# Mutating a helical minibinder against a maltose O-acetyltransferase

The starting design is a 63-residue, three-helix minibinder modelled against a maltose O-acetyltransferase from Bacteroidota.

Target sequence, possibly one domain of the enzyme: MYFIYWVLLKATLSAGLHVINAAYRLRNCTKGRMVTVKGRLKIAAKGNIIIGNGCRIWSHIGTTQISAGPRATIEVGENTFINTGTIITSRKHIQIGKNCQIANQVIMMDDDFHDVTVRESKSGKDNIIIGDNVWIATRAVILKGVTIGEGAVVAAGSVVTKDVPAYTLVGGVPAKFIKTISQNNTIEN

Starting design: MEEKFEKLMSLLQDPNASIEEKHQALDEFMEDFRKDPNVSKQKVEDFYRLVKSYIARIAMARQ

In silico complex, binder last:
């Protein structure tokens, strides 16, 4: 009884510290309720950064960086987890859905920072769009213009150069189809 | 401002720091935070209330 009370008390106080940290670290962002940040999160919000309710962002082992350029928008859907050392940098639009798990040291950049030498894309697609319930594993890289469908999984260390269909596991360099994933009813997510 | 924030966070989680020390660190940080031109007055005051509430919970738990 008392051991369980003590554990719950410590967890509550720790969560409170992470909520306070989020309020400060995300002070230049639009954030929802019950957002928590652990560690020293780096934010560059020249554009819009929008963090949904209940998101958890870790930056205590490796520094996580979220940077939106002057005309960019980065959106993170509710209850998404972003682990340490992850870099999300946008010059246009990066959208991450609800209930995603973004592991440590993931890289999402919708810009190759060749602003004087950038060739116009034939697709015209520069945005990164991540659906709901996506898992992006450790050290994966998501290149500009990629859409990752709902429920997809990107294996550790993958470089995703093309769209990933919903409920699909991909992996490798470049990432390729591995298998389809069993779909769940979205009611519980 | 960053240095004062880190001191505040350290004292908030320190079980040996007095309630008065925690309030003092908050007030010192708020002196800088209220002057930050990049943060709305509403967010600054909401932050203040958030931390005051947290300190109050610590004080009640010690009783």

The binder lies along a helix near the target's N-terminus and reaches the loop that follows. Its first helix runs past target L17, N21, Y24 and R25, while its third covers the stretch from L13 to A23. The second helix and the loop after it face target Y24 and R27.

Structures and outcomes here are all computed, not measured: each effect comes from comparing how a structure predictor rates the two interfaces. Every mutant is built on the best design so far, called the working design, and judged against it.

## S53R

S53R is expected to help a great deal. Neither the serine nor the arginine at this spot in the binder's third helix keeps a steady contact with the target, so the contacts do not explain the gain. Arginine generally favors helices more than serine does, which may steady the binder. S53R enters the working design.

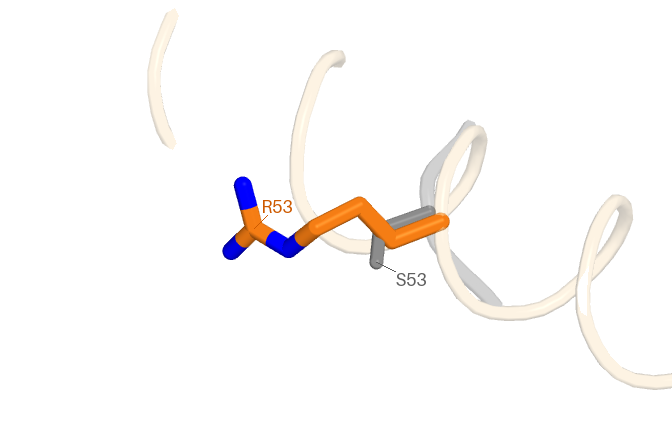
Close-up of S53R, with the old side chain gray and the new one orange; target residues, blue in these close-ups, are too distant to appear here. Each close-up shows one of several predicted models, with close polar atoms joined by dashes; the text counts only contacts that most of the models share.

## D36Q

D36Q is predicted to be very harmful. Binder D36, in the loop after the second helix, forms a salt bridge with target R27 in the starting design and only grazes it in the working design. Glutamine loses even that contact. The short, negative side chain may suit both the nearby arginine and the shape of the loop, and D36 stays.

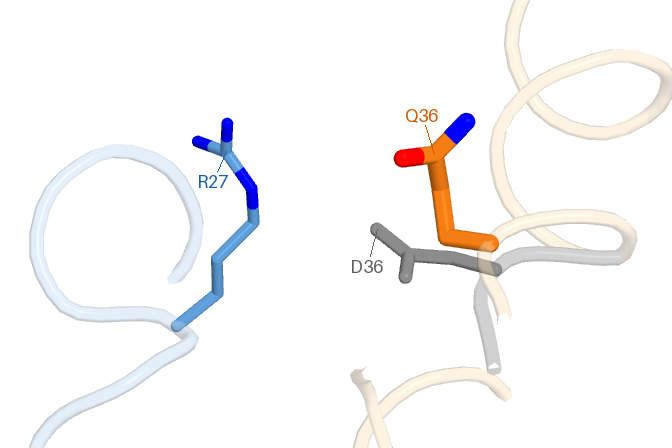
D36Q shown with target R27.

## F5R

F5R is far inferior by the score. In the binder's first helix, F5 rests against target Y24 and R25. Arginine still reaches Y24, but brings a positive charge close to target R25 and R40. Binder E6 also loses its salt bridge to R25, and binder M9 its contact with target N21. Repulsion probably unsettles this whole stretch, so the phenylalanine is kept.

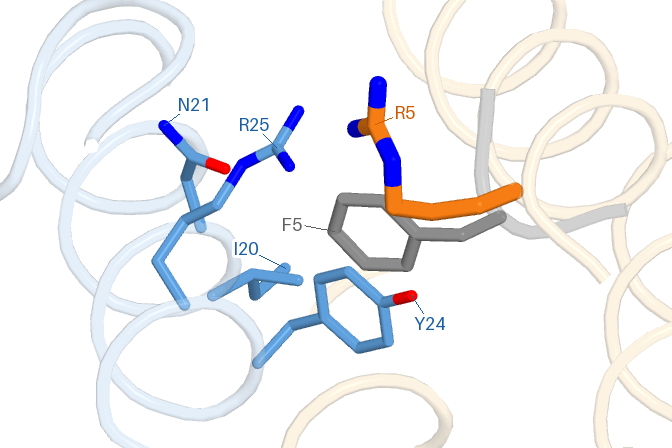
F5R with target I20, N21, Y24 and R25.

## Q63M

Q63M is predicted to be harmless, with no real gain either. This is the binder's last residue, beyond the third helix, and neither side chain settles against the target. A free end plausibly has little influence on the interface. The working design keeps Q63.

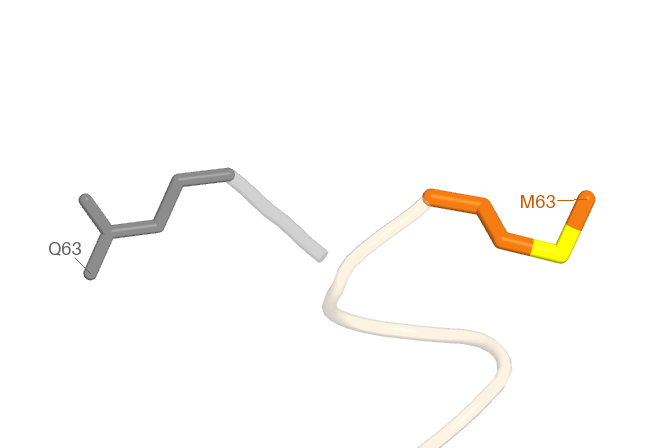
Q63M, with the old binder laid onto the new pose and no target residue near enough to draw.

## F29M

F29M is expected to hurt. From the binder's second helix, both phenylalanine and methionine lean on target Y24. The partner is unchanged, so the difference may lie in the fit: a rigid, flat ring can offer tyrosine a better surface than a flexible chain does. F29 remains.

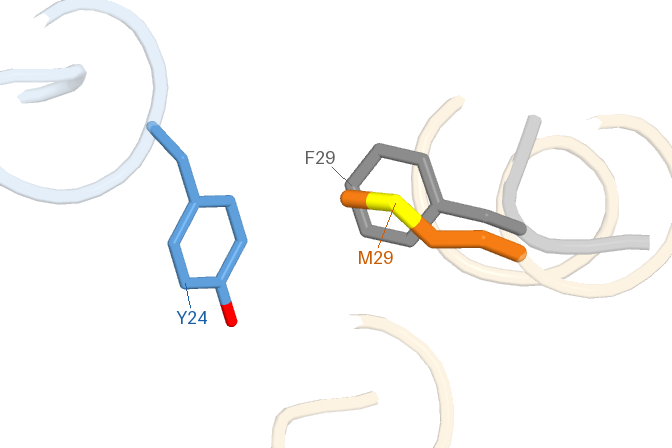
F29M beside target Y24.

## E2L

By the score, E2L is greatly inferior. Near the start of the binder's first helix, E2 hydrogen-bonds to target Y24 and forms a salt bridge with R25. Leucine can do neither and holds no steady target contact, and the binder adopts a different pose. The glutamate, which is retained, probably helps fix where this end of the helix sits.

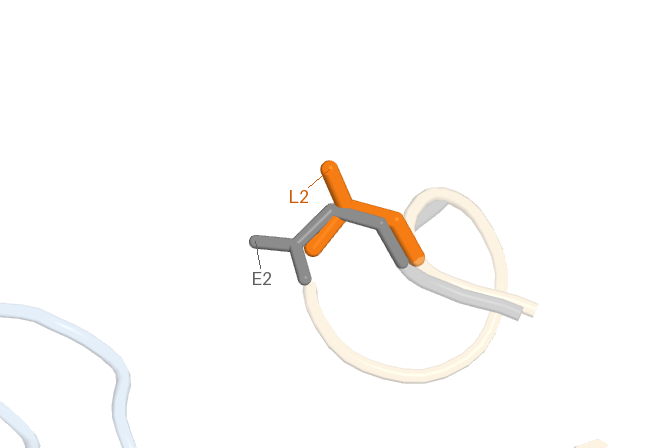
E2L, with the old binder laid onto the new pose; no target residue is within drawing range.

## E6Q

E6Q is predicted to be harmful. Binder E6, a turn further along the same helix, makes salt bridges with target R25 and R40 and also lies against R40. Glutamine is nearly the same size but uncharged. The pose changes, leaving Q6 brushing target R139 and G157, far along the sequence. This suggests that the charge helps locate the binder, and E6 stays.

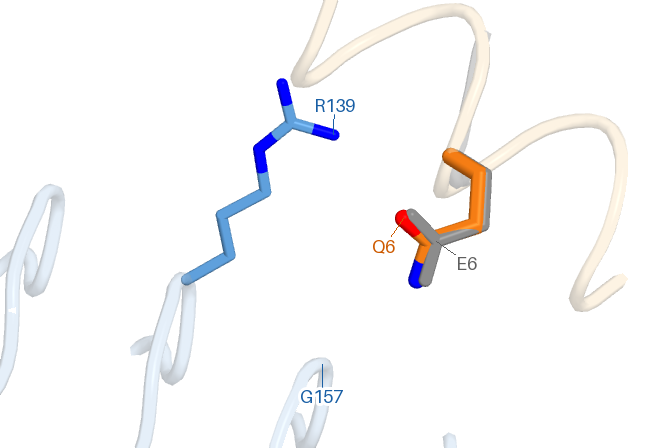
E6Q with target R139 and G157, the old binder laid onto the new pose.

## L12I

L12I is expected to hurt badly. Leucine and isoleucine at this first-helix position both touch target L17, yet in the mutant binder M1 loses its contact with target Y24. Isoleucine branches right next to the backbone and is less comfortable in a helix, so it may disturb how the helix sits. The mutation is dropped.

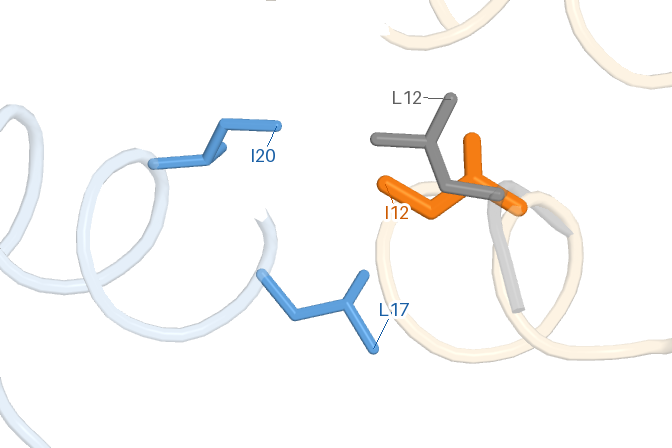
L12I with target L17 and I20.

## N38D

N38D comes out far inferior by the score. Binder residue 38 lies in the loop before the third helix and only skims target N28, as either asparagine or aspartate. The contacts offer no explanation, though an extra negative charge close to binder D36 could alter the loop. N38 is kept.

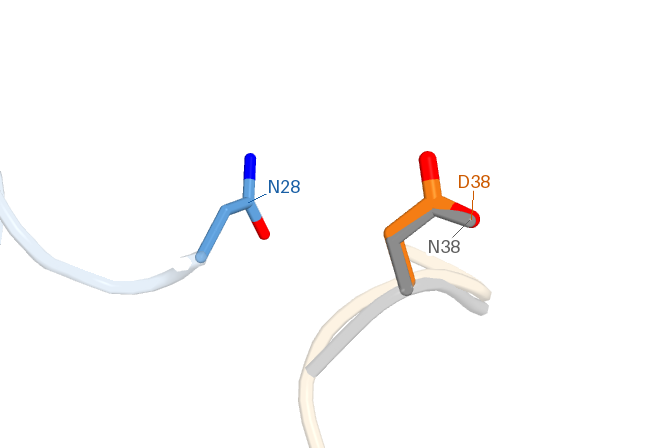
N38D next to target N28.

## L26K

L26K is predicted to do considerable harm. This position in the binder's second helix has no lasting target contact before or after, so any effect is presumably indirect. If the leucine helps hold the binder's helices together, a charged lysine would be a poor substitute. The working design retains L26.

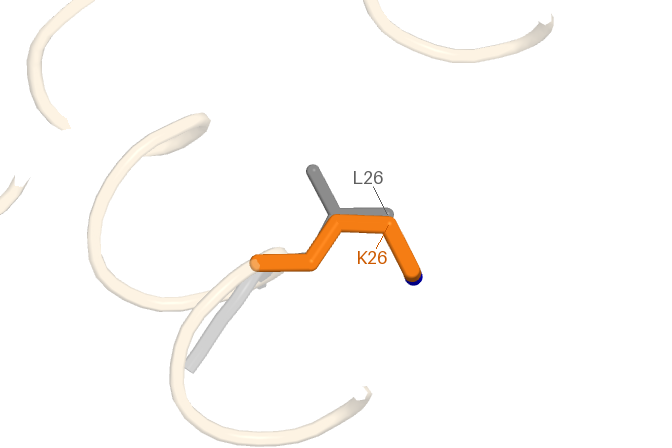
L26K, with no target residue close enough to show.

## V51W

V51W is expected to hurt severely. Valine in the binder's third helix sits against target I20, as do its neighbors F47 and L50. With tryptophan, the model cannot place the binder with confidence, so no new contacts can be trusted. The large ring system likely overfills a space suited to a small hydrophobic residue. V51 stays.

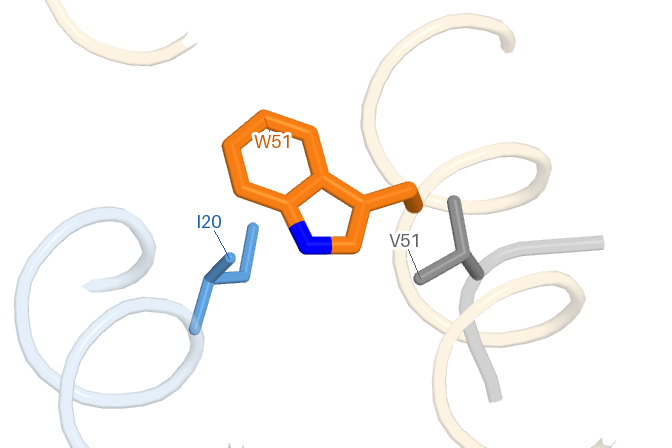
V51W with target I20.

## D36E

D36E is much inferior by the score. Glutamate keeps the negative charge in this binder loop and, like aspartate, makes only glancing contact with target R27. Since glutamine also fares poorly, charge alone cannot be the explanation. Both replacements are a carbon longer, which hints that the loop depends on aspartate's short reach. D36 is again retained.

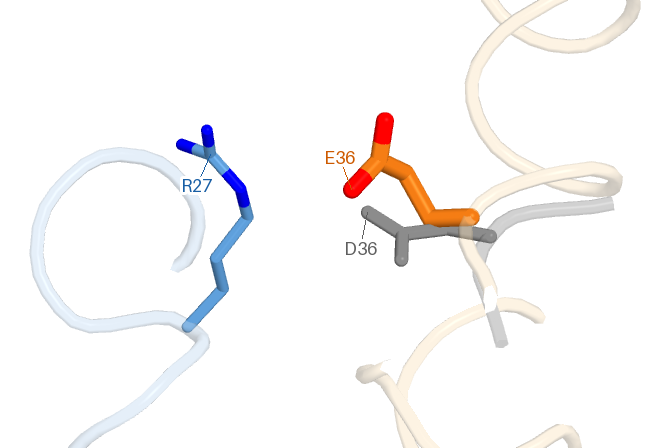
D36E alongside target R27.

## L12Q

L12Q is predicted to be strongly harmful. Where binder L12 nestles against target L17, the polar glutamine hardly reaches it, and the pose shifts. Taken with L12I, this suggests that the position needs both hydrophobicity and leucine's particular shape. The leucine stays.

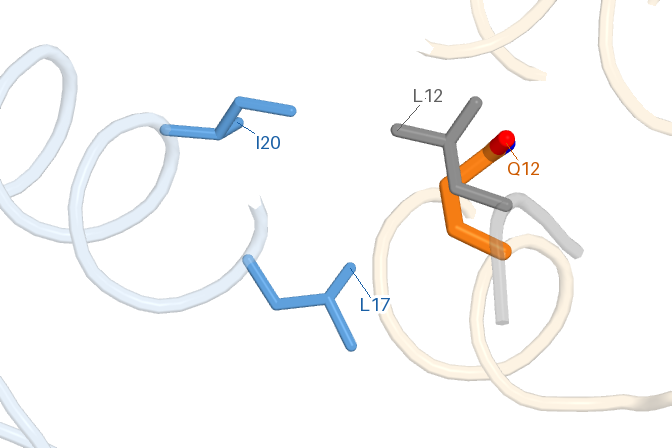
L12Q shown with target L17 and I20.

## K22M

K22M is expected to help. Neither lysine nor methionine at this second-helix position stays in touch with the target, so the contacts leave the reason open. Replacing a charged tip with a hydrophobic one might improve packing within the binder. K22M joins S53R in the working design.

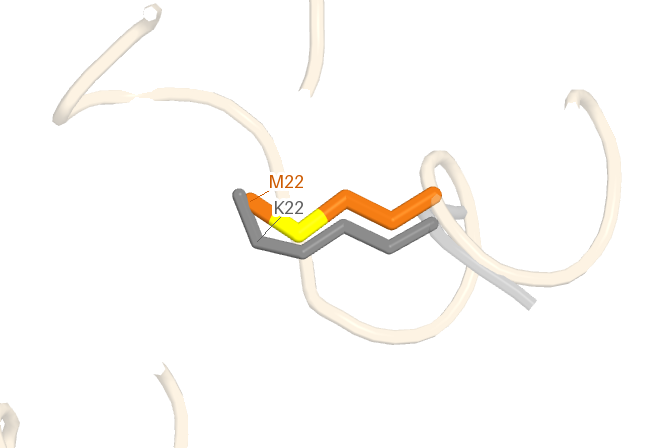
K22M, with no target residue nearby to draw.

## Y54L

Y54L is predicted to be highly damaging. From the binder's third helix, Y54 spreads across target L13, G16, L17 and I20, and hydrogen-bonds to the backbone of L13. The leucine mutant yields no reliable pose. Glycine has no side chain, so G16 leaves a shallow hollow on the target helix that a smaller, branched residue may cover poorly. Y54 remains.

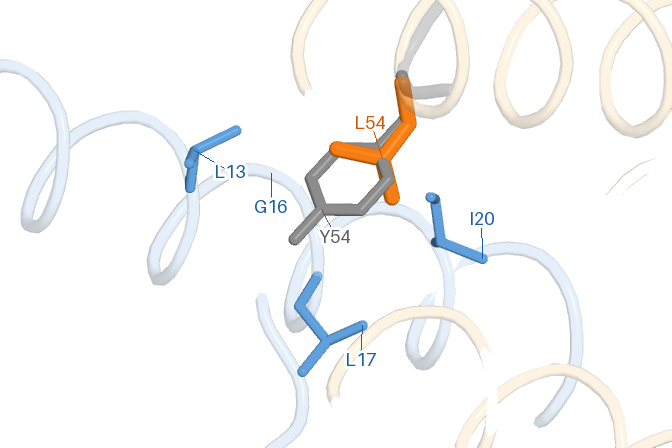
Y54L laid onto the earlier design's pose, with target L13, G16, L17 and I20.

## Y54F

Y54F is about level by the score. Phenylalanine gives up the hydrogen bond to the target L13 backbone but still covers L13, G16, L17 and I20. Elsewhere, binder E6 picks up a packing contact with target R40. The ring therefore seems to matter much more than the hydroxyl. With no clear gain, the working design keeps tyrosine.

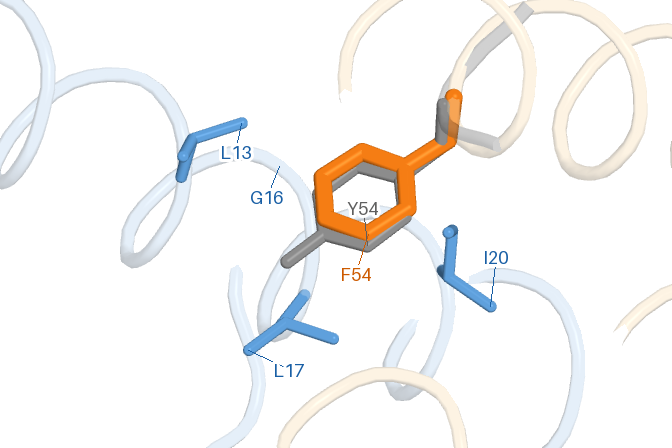
Y54F with target L13, G16, L17 and I20.

## Y54I

Y54I is expected to hurt a great deal. As with leucine, tyrosine's contacts around target G16 give way to a placement too uncertain to interpret. Across the variants at this binder position, hydrophobicity alone appears insufficient, and a flat aromatic side chain seems to be what fits. The mutation is not carried forward.

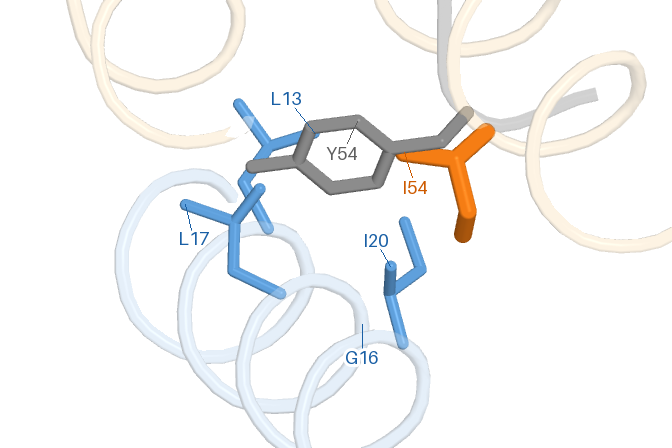
Y54I beside target L13, G16, L17 and I20.

## R57L

R57L is superior by the score. Binder R57, further along the third helix, just brushes target L13, whereas leucine packs against it. A nonpolar side chain is a natural partner for that leucine and probably extends the hydrophobic contact beyond binder Y54. R57L enters the working design.

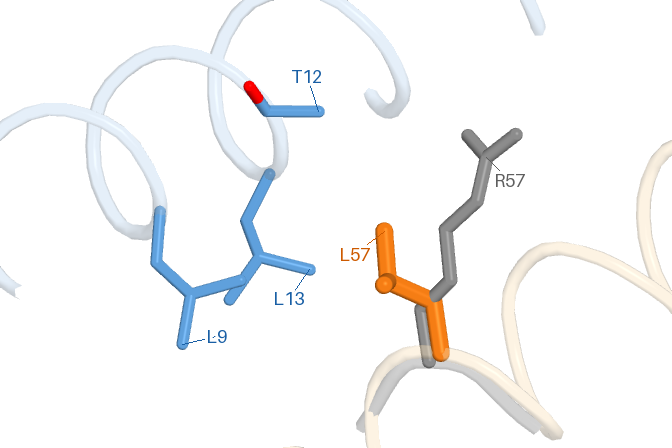
R57L with target L9, T12 and L13.

## The final design: K22M+S53R+R57L

The best design overall is K22M+S53R+R57L, far superior to the start by the score, with a confidently predicted interface.

Final design: MEEKFEKLMSLLQDPNASIEEMHQALDEFMEDFRKDPNVSKQKVEDFYRLVKRYIALIAMARQ

It has the starting contacts, including the salt bridge from binder D36 to target R27. In addition, binder L57 meets target L13, A61 meets L9, and M9 reaches I20.

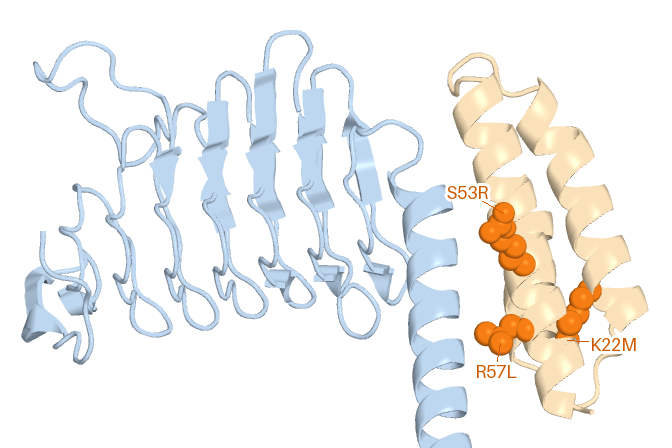
The final complex, with the target pale blue, the binder pale orange and the side chains of K22M, S53R and R57L as orange spheres.

## What this target wants from a binder

The predictions favor a close-fitting hydrophobic surface along the target helix. That means an aromatic ring, tyrosine or phenylalanine, at binder position 54 over target G16, leucine at 57 against L13, leucine at 12 against L17, and a small residue such as valine at 51 against I20. Binder M9, F47 and L50 complete this surface, though they were not varied.

Around target Y24, R25 and R40, the predictions favor phenylalanine at binder positions 5 and 29 and glutamate at 2 and 6. Near target R27 and N28, they prefer the loop's original D36 and N38. Away from the interface, they favor binder M22, L26 and R53, for reasons the target contacts do not reveal.

The changes predicted to be harmful include positive charge beside the target's arginines, loss of the glutamates that pair with them, a bulky residue at 51 and an aliphatic one at 54. Similar chemistry is no guarantee either: L12I and D36E look conservative, yet both carry a large predicted cost.